# Minibinder design against an ABM domain-containing protein

The target is a bacterial ABM domain-containing protein.

Target sequence: MALMAIAVPILPGKTEQWKRFVDELNGPRRAEFEESRCCLGVHERAFLQTSPHGDMVIVTLEGPNPEEAFRQFGTGTDDFTRWFVQQVKEIHGMDLSQPALWSMPTLEVDSAQKIEKKAA

Starting binder: SGRTLEETIAIATEILTDKLYELLEGATKAQVERAVQNLFEEGAKDVKSREDLIKLIKVVDFSVPVMIFQSNGGRPNPNVKDLTDEEIERILGN

In silico complex, binder last:
């Protein structure tokens, strides 16, 4: 099992929309959310960090391959995936249906296991 | 007089695309430009004032190193230089 964490800034004026989006995931769309993440093999958590300089979401993904699961968040054609992709686009300006332009965060230290570094 | 919203966004997009492309490996300039355009397209929907526009430009500038080419372990990249207040004023046409 691996853990990945992603920092995702919120566009100005979109934090209340993000809260409503989370209310959907905890309420009417909970079952769809659970099924989606189960099918992708990932346990997702999202944290809101507020600040005077802007708000941001910290997403953690835990599973056998959280990077692959993340790449597939936007590949489904079902109504839940289309809704999820649209919400992320509106709130974060990120299009999950397109190939990612970024590398995933790198795990640098783990108190439960030693991180082995590659030789030059 | 100042620039229109559309003109300001176009200038900011060019500057941020050039900045990001210099820092990002493995993406084309067109891909980088599209990502920056998406941020402004969605963010500009809530712009009602000059102050809102300044906040949007700063957030997009901050967001680019975090969301598009994150390279330093899941924290905002403190070494990417933010646009200065002078650069932002120039974008706004002041």
């Amino acid at each position: 099992m691996a853990l990945m964490a992603i920092a995702v800034p919120i566009l100005p004026g979109k934090t209340e929309q993000w809260k409503r989006f989370v209310d959907e995931l905890n309420g009417p769309r909970r079952a769809e959310f659970e099924e989606s993440r189960c099918c992708l093999g990932v346990h997702e958590r999202a944290f809101l960090q507020t600040s005077p300089h802007g708000d941001m979401v910290i997403v953690t993904l835990e599973g056998p391959n959280p990077e692959e699961a993340f790449r597939q968040f936007g590949t489904g054609t079902d109504d839940f995936t289309r809704w999820f992709v649209q919400q992320v686009k509106e709130i974060h300006g990120m299009d999950l249906s397109q190939p990612a332009l970024w590398s995933m965060p790198t795990l640098e230290v783990d108190s439960a296991q030693k991180i082995e570094k590659k030789a030059a | 007089s100042g620039r229109t919203l559309e003109e300001t966004i176009a200038i900011a997009t060019e500057i941020l695309t050039d900045k990001l492309y210099e820092l990002l490996e493995g993406a084309t300039k067109a891909q980088v430009e599209r990502a920056v355009q998406n941020l402004f397209e969605e963010g500009a929907k809530d712009v009602k004032s000059r102050e809102d526009l300044i906040k949007l430009i700063k957030v997009v500038d901050f967001s680019v190193p975090v969301m598009i080419f994150q390279s330093n372990g899941g924290r905002p990249n403190p070494n990417v230089k933010d646009l200065t207040d002078e650069e932002i004023e120039r974008i706004l046409g002041n």

All structures and shifts in binding described here are computed predictions, with no measurement to confirm them.

## 1. S63T+V66L

In a word, the prediction for S63T+V66L is "better". The starting binder has no reliable placement on the target, whereas the mutant docks with T63 and L66, both in its helix 3, against target P9. Each change adds nonpolar surface, which suits a proline ring, though their shares of the gain cannot be separated. This mutant becomes the parent sequence.

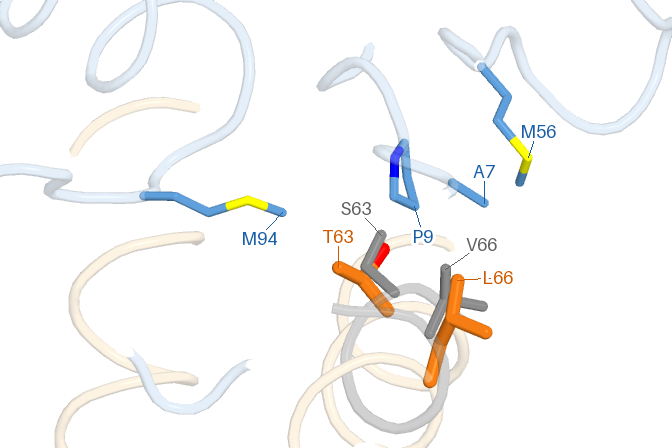
Binder changes S63T and V66L near target A7, P9, M56 and M94, with old side chains in gray, new ones in orange and target residues in blue. These views use one predicted model apiece and draw its polar contacts as dashes; some don't hold up in repeat predictions, and the text doesn't count them.

## 2. L56I+S71Y

When L56I+S71Y goes into the binder, predicted affinity falls. In the parent sequence, helix 3 residue L56 grazes target L11 and P12, while S71 has no lasting contact. The mutant cannot be placed with confidence. Either isoleucine's branching near the backbone or tyrosine's bulk could be responsible, and neither change is kept.

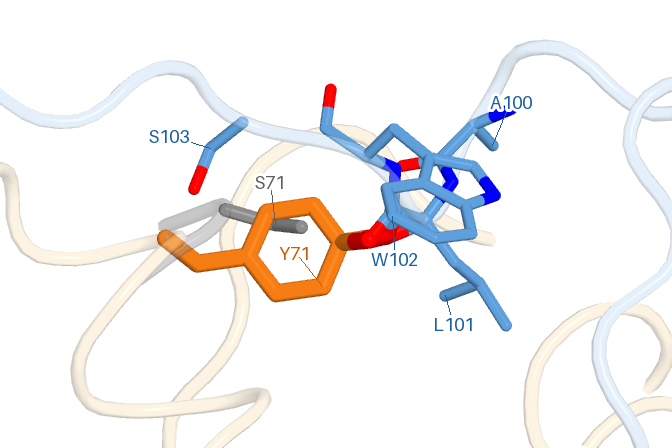
Binder change S71Y near target A100, L101, W102 and S103.

## 3. V32A+L39M+D46S

Next to the parent sequence, V32A+L39M+D46S is predicted to bind better. All three changes lie in helix 2, where position 32 stays clear of the target. L39 rests against target L11 and G93, while M39 keeps only G93. D46 forms a salt bridge with target K14, whereas S46 just brushes P12, G13 and K14.

Elsewhere, binder L24 gains target L101 and binder M67 loses target M94. The salt bridge is evidently dispensable in this combination, but the contacts do not single out a source for the gain. All three changes are carried forward.

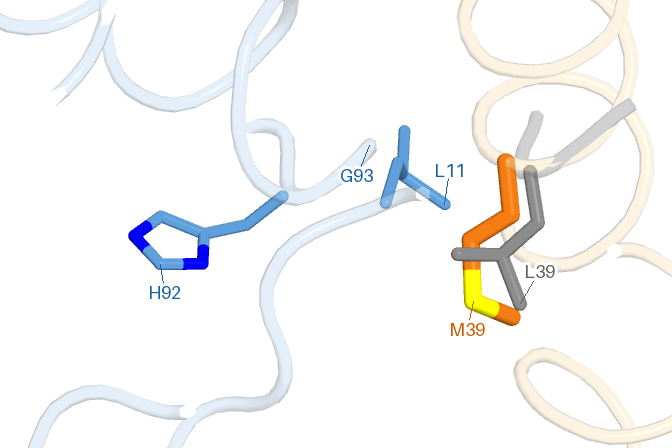
Binder change L39M near target L11, H92 and G93.

## 4. R34V+L56F+F62I

Compared with the parent sequence, R34V+L56F+F62I is judged far worse in predicted binding. Binder R34 makes no regular contact and L56 only skims target L11 and P12, but F62 in helix 3 lies against target P9 and M56. The mutant has no dependable docking position. Losing the broad aromatic ring from that nonpolar patch is a plausible cause, although F62I is not tested alone.

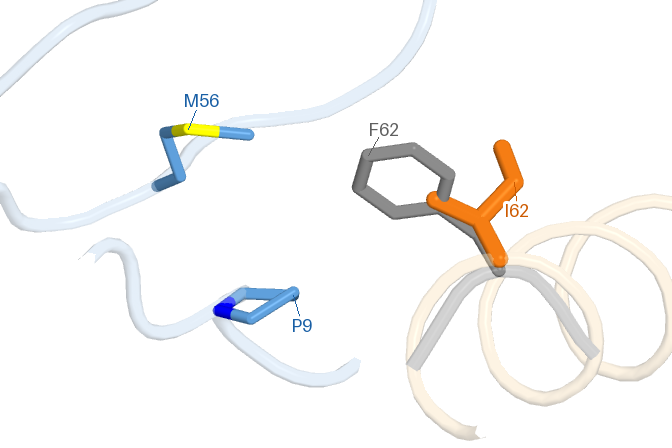
Binder change F62I near target P9 and M56, with the mutant laid onto the parent's pose.

## 5. G73L

The computed reading of G73L is a large loss of affinity. Binder G73, in the loop after helix 3, makes a backbone hydrogen bond to target T106. L73 loses it and instead grazes target E67 and R71, away from the usual site, suggesting that the binder has moved. This loop may depend on glycine's small size or backbone freedom.

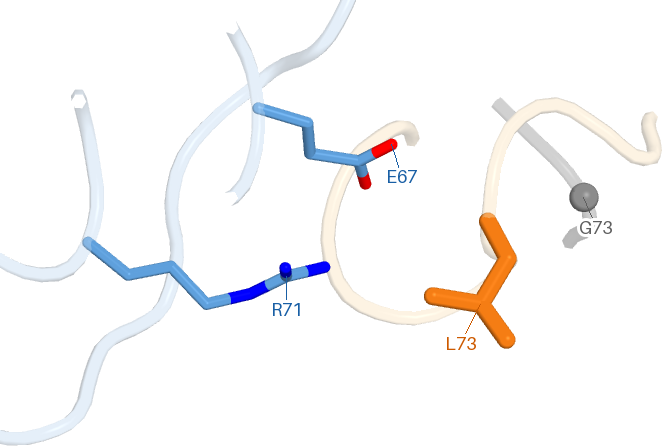
Binder change G73L near target E67 and R71, with the old binder laid onto the new pose.

## 6. A27T+L66H+R75L

The forecast for A27T+L66H+R75L comes down to "much worse". In the binder's loops, T27 presses on target L101, which A27 only brushes, and position 75 remains out of contact. H66 gives up the leucine's hold on target P9, and binder M67 now meets that proline. A polar ring probably suits this spot less well than leucine, though the other changes may contribute.

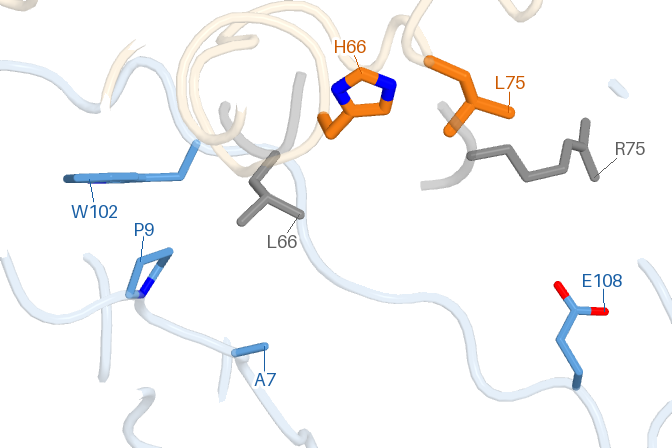
Binder changes L66H and R75L near target A7, P9, W102 and E108.

## 7. L24V+R34Q+E42H

With L24V+R34Q+E42H in the binder, predicted affinity drops sharply. Loop residue 24 still meets target L101, and position 34 stays free. In helix 2, H42 retains both E42's backbone hydrogen bond to target K14 and its packing against K89 and E90. Binder Q70 loses a backbone hydrogen bond to target S103, while binder L66 gains one.

Such similar contacts do not explain the drop. Removing a negative charge near two target lysines is one possibility.

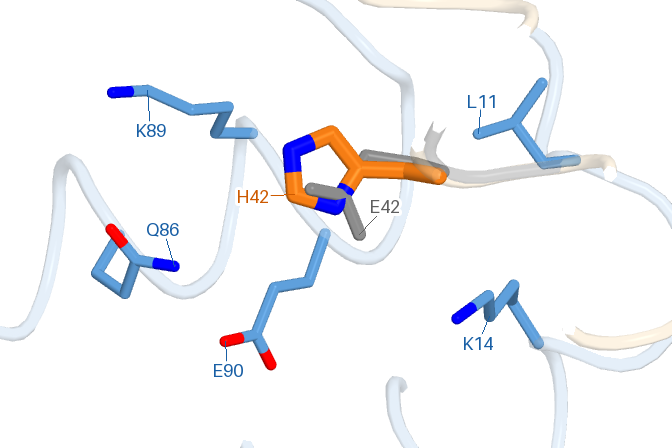
Binder change E42H near target L11, K14, Q86, K89 and E90.

## 8. L66P

Relative to the parent sequence, L66P is expected to bind worse. Binder L66 covers target P9, whereas P66 merely skims target S103. Proline is shorter and lacks the amide hydrogen that a helix uses, so it may both uncover P9 and distort helix 3. A new backbone-to-backbone hydrogen bond between binder M67 and target S103 does not offset this.

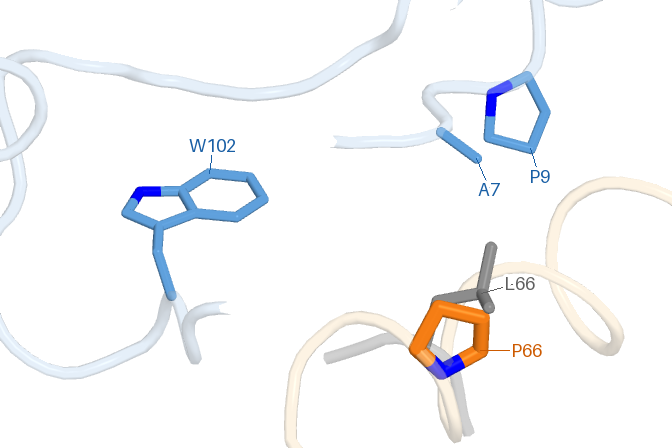
Binder change L66P near target A7, P9 and W102.

## 9. S46N+M67I

Set against the parent sequence, S46N+M67I is judged worse in modelled binding. Binder N46 hydrogen-bonds to the backbone of target P12 and G13, which S46 only brushes. Position 67 in helix 3 stays against target W102. The contacts offer no clear reason for the loss, though rigid, branched isoleucine may fit the tryptophan less well than flexible methionine.

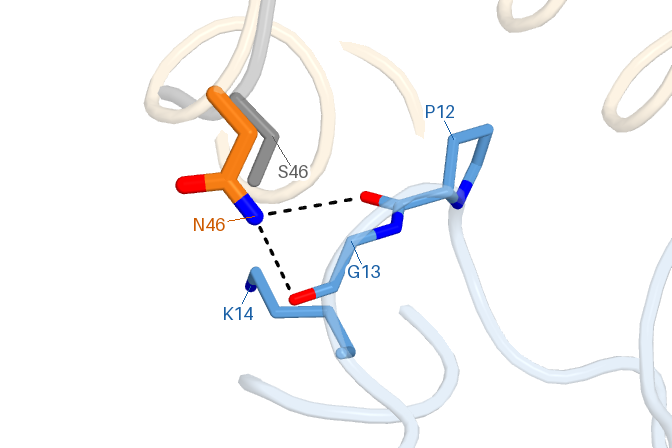
Binder change S46N near target P12, G13 and K14.

## 10. M39G

The likely result of M39G, by prediction, is a large loss of affinity. Binder M39 lies against target G93, and without its side chain no reliable complex emerges. A target glycine leaves room for a partner to approach the backbone, and methionine presumably fills that room. Glycine may also destabilize helix 2.

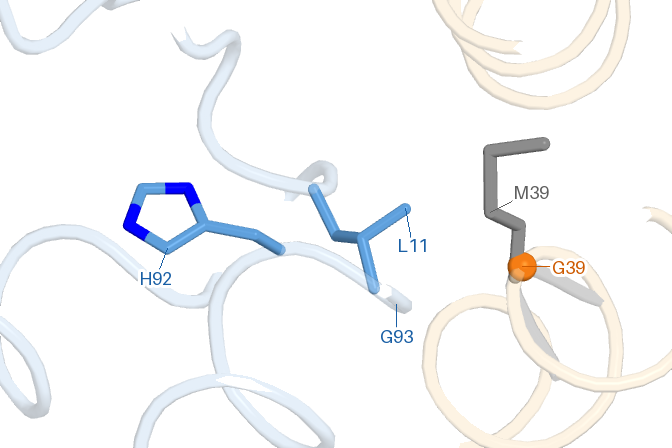
Binder change M39G near target L11, H92 and G93.

## 11. L56R+R75E

Summed up briefly, L56R+R75E is predicted to be much worse. Binder L56 sits at the edge of target L11 and P12, R75 has no persistent contact, and the mutant cannot be docked reliably. Arginine brings a charge toward nonpolar residues, which may be costly, but the charge reversal at 75 could also matter.

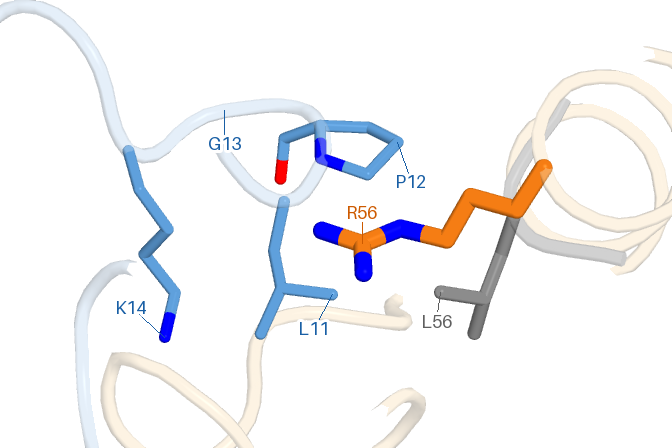
Binder change L56R near target L11, P12, G13 and K14, with the mutant laid onto the parent's pose.

## 12. L24N+V59L+M67Q

Putting L24N+V59L+M67Q into the binder lowers predicted affinity steeply. In helix 3, L59 extends the valine's contact with target P12 to P9 and L11. Binder N24 loses target L101, while Q67 stays against target W102 with a more polar side chain. Weaker nonpolar cover of L101 and W102 may outweigh the added contact, or L59 may crowd the interface.

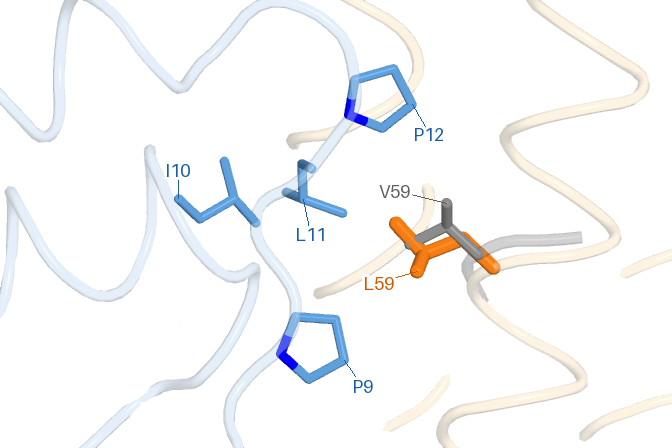
Binder change V59L near target P9, I10, L11 and P12.

## 13. M39R+E42V

Beside the parent sequence, M39R+E42V is predicted to bind far worse. Binder M39 meets target G93, and E42 lies along K89 and E90 with a backbone hydrogen bond to K14. The mutant has no trustworthy placement. Together the changes make helix 2 more positive near target lysines, which may be unfavorable, and valine lacks glutamate's reach.

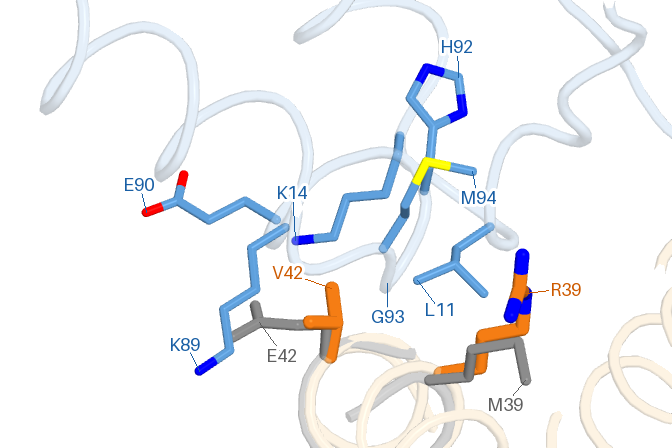
Binder changes M39R and E42V near target L11, K14, K89, E90, H92, G93 and M94.

## 14. P65N

Evaluated against the parent sequence, P65N is judged better in predicted binding. Neither residue at this helix 3 position holds a contact with the target, and binder Q70 loses its backbone hydrogen bond to target S103, so the contacts do not explain the gain. Removing proline may relax the helix carrying F62, T63, L66 and M67. P65N joins the parent sequence.

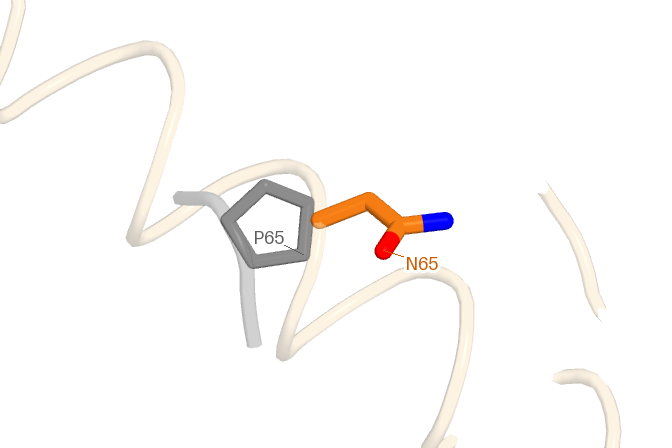
Binder change P65N, with no target residue close enough to draw.

## 15. A27M+Q70Y+S71Y

The prediction for A27M+Q70Y+S71Y points to a large loss of affinity. Binder M27 makes fuller contact with target L101 than alanine does. Y70 trades the glutamine's contact with target S103 for packing against P105 and a hydrogen bond to the A7 backbone, while position 71 still grazes S103.

Meanwhile, binder T63 loses target W102 and binder M67 loses target L101. The added bulk may be levering helix 3 away from those residues.

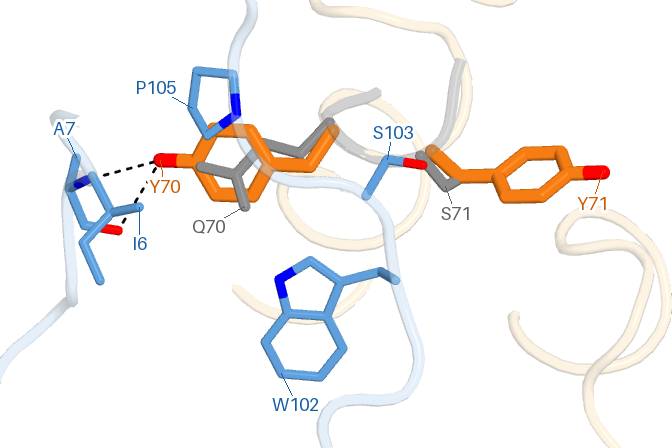
Binder changes Q70Y and S71Y near target I6, A7, W102, S103 and P105.

## 16. T8V

In a word, the prediction for T8V is "neutral". This helix 1 position does not engage the target with either residue, and swapping a hydroxyl for a methyl preserves the side chain's shape. The parent sequence keeps T8.

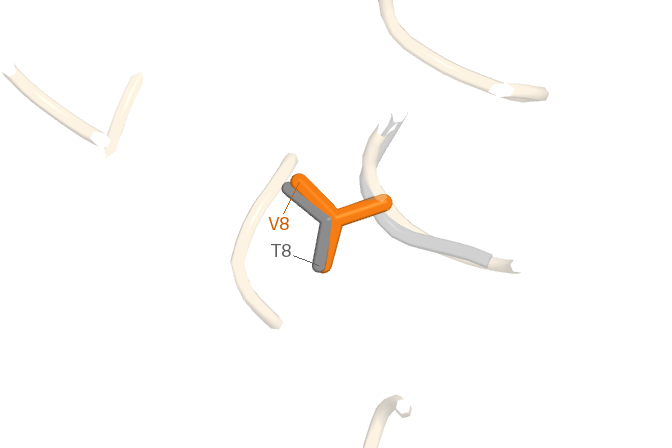
Binder change T8V, with no target residue near enough to show.

## 17. E87D

When E87D goes into the binder, predicted affinity holds about level. The change shortens a helix 4 side chain while keeping its charge, and neither version has a lasting target contact. E87 is retained.

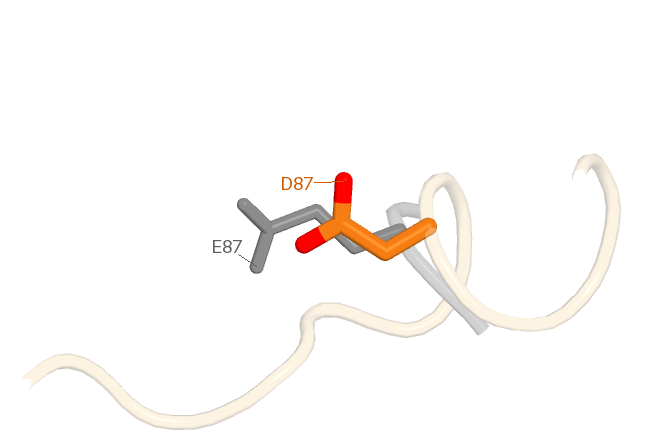
Binder change E87D, with no target residue within drawing range.

## 18. M39W+G73Y

Next to the parent sequence, M39W+G73Y is expected to bind far worse. Binder W39 keeps target G93 and adds a hydrogen bond to the H92 backbone. Y73 brushes target S103, T106 and E108, where glycine brushes only T106.

Binder L24 gains target W102 as T63 loses it, and binder L66 and Q70 pick up target A7. The large rings seem to shift the fit. G73L's result casts suspicion on position 73, but W39 may share the cost.

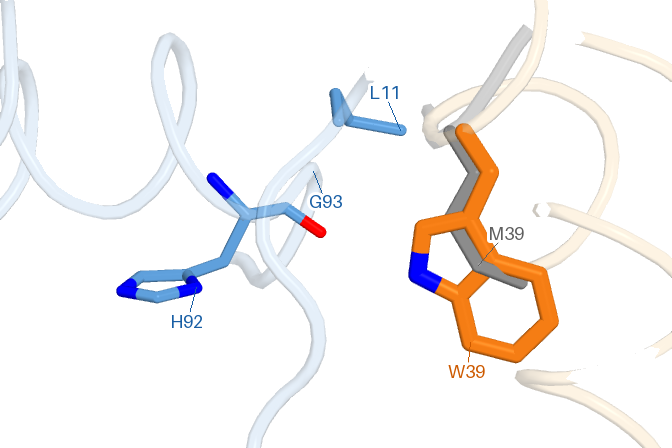
Binder change M39W near target L11, H92 and G93.

## 19. G43W+K55Y+L56F

Measured by prediction alone against the parent sequence, G43W+K55Y+L56F is judged to bind far worse. Binder G43 in helix 2 lightly touches target L11, while K55 and L56 in helix 3 lie against target P12. With aromatic rings at all three positions, the binder has no reliable docking position, perhaps because this target loop leaves too little room.

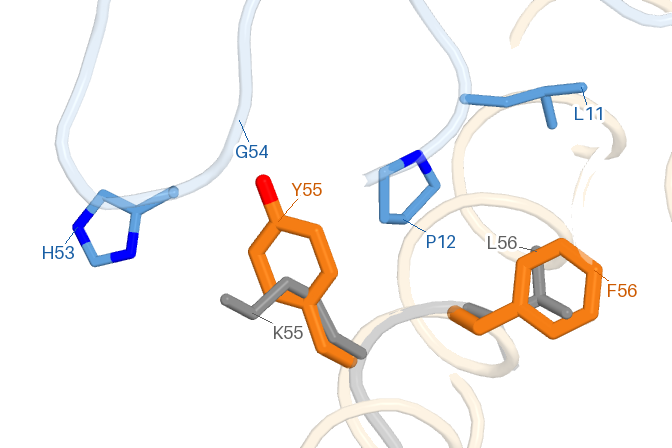
Binder changes K55Y and L56F near target L11, P12, H53 and G54, with the mutant laid onto the parent's pose.

## The final design and what the target favors

The best design comes from mutant 14 and carries V32A+L39M+D46S+S63T+P65N+V66L. It is predicted to bind far better than the starting binder, with a confidently modelled interface.

Final binder: SGRTLEETIAIATEILTDKLYELLEGATKAQAERAVQNMFEEGAKSVKSREDLIKLIKVVDFTVNLMIFQSNGGRPNPNVKDLTDEEIERILGN

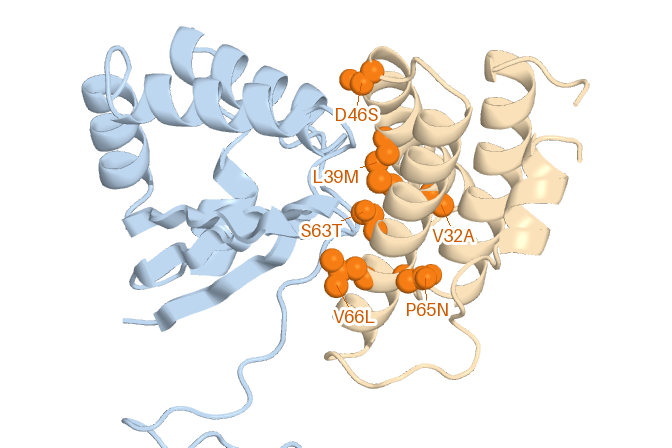
The final complex, with the target in pale blue, the binder in pale orange and side chains that differ from the start as orange spheres.

The predictions favor a largely nonpolar face on binder helix 3. K55, L56 and V59 cover target P12. Aromatic F62 meets P9 and M56, T63 and L66 bridge P9 and W102, flexible M67 rests on L101 and W102, and Q70 lies against S103. Leucine is the preferred residue among those tried at 66, and asparagine does better than proline at 65.

Binder helix 2 supplies the rest. Q31 meets target L101, while N38 and M39 meet G93, where a medium-sized nonpolar side chain at 39 appears to fit best. E42 lies along target K89 and E90 and makes a backbone hydrogen bond to K14, and its negative charge may help.

The clearest things to avoid, each tested alone, are glycine at binder position 39, proline at 66 and leucine in place of G73. Combined changes also argue against replacing L24, L56, F62, E42 or M67, and against adding large rings at the interface edges. Extra contacts and hydrogen bonds repeatedly accompany weaker predicted binding, so the predictions favor preserving the fit around target P9, P12, G93 and W102 over adding more.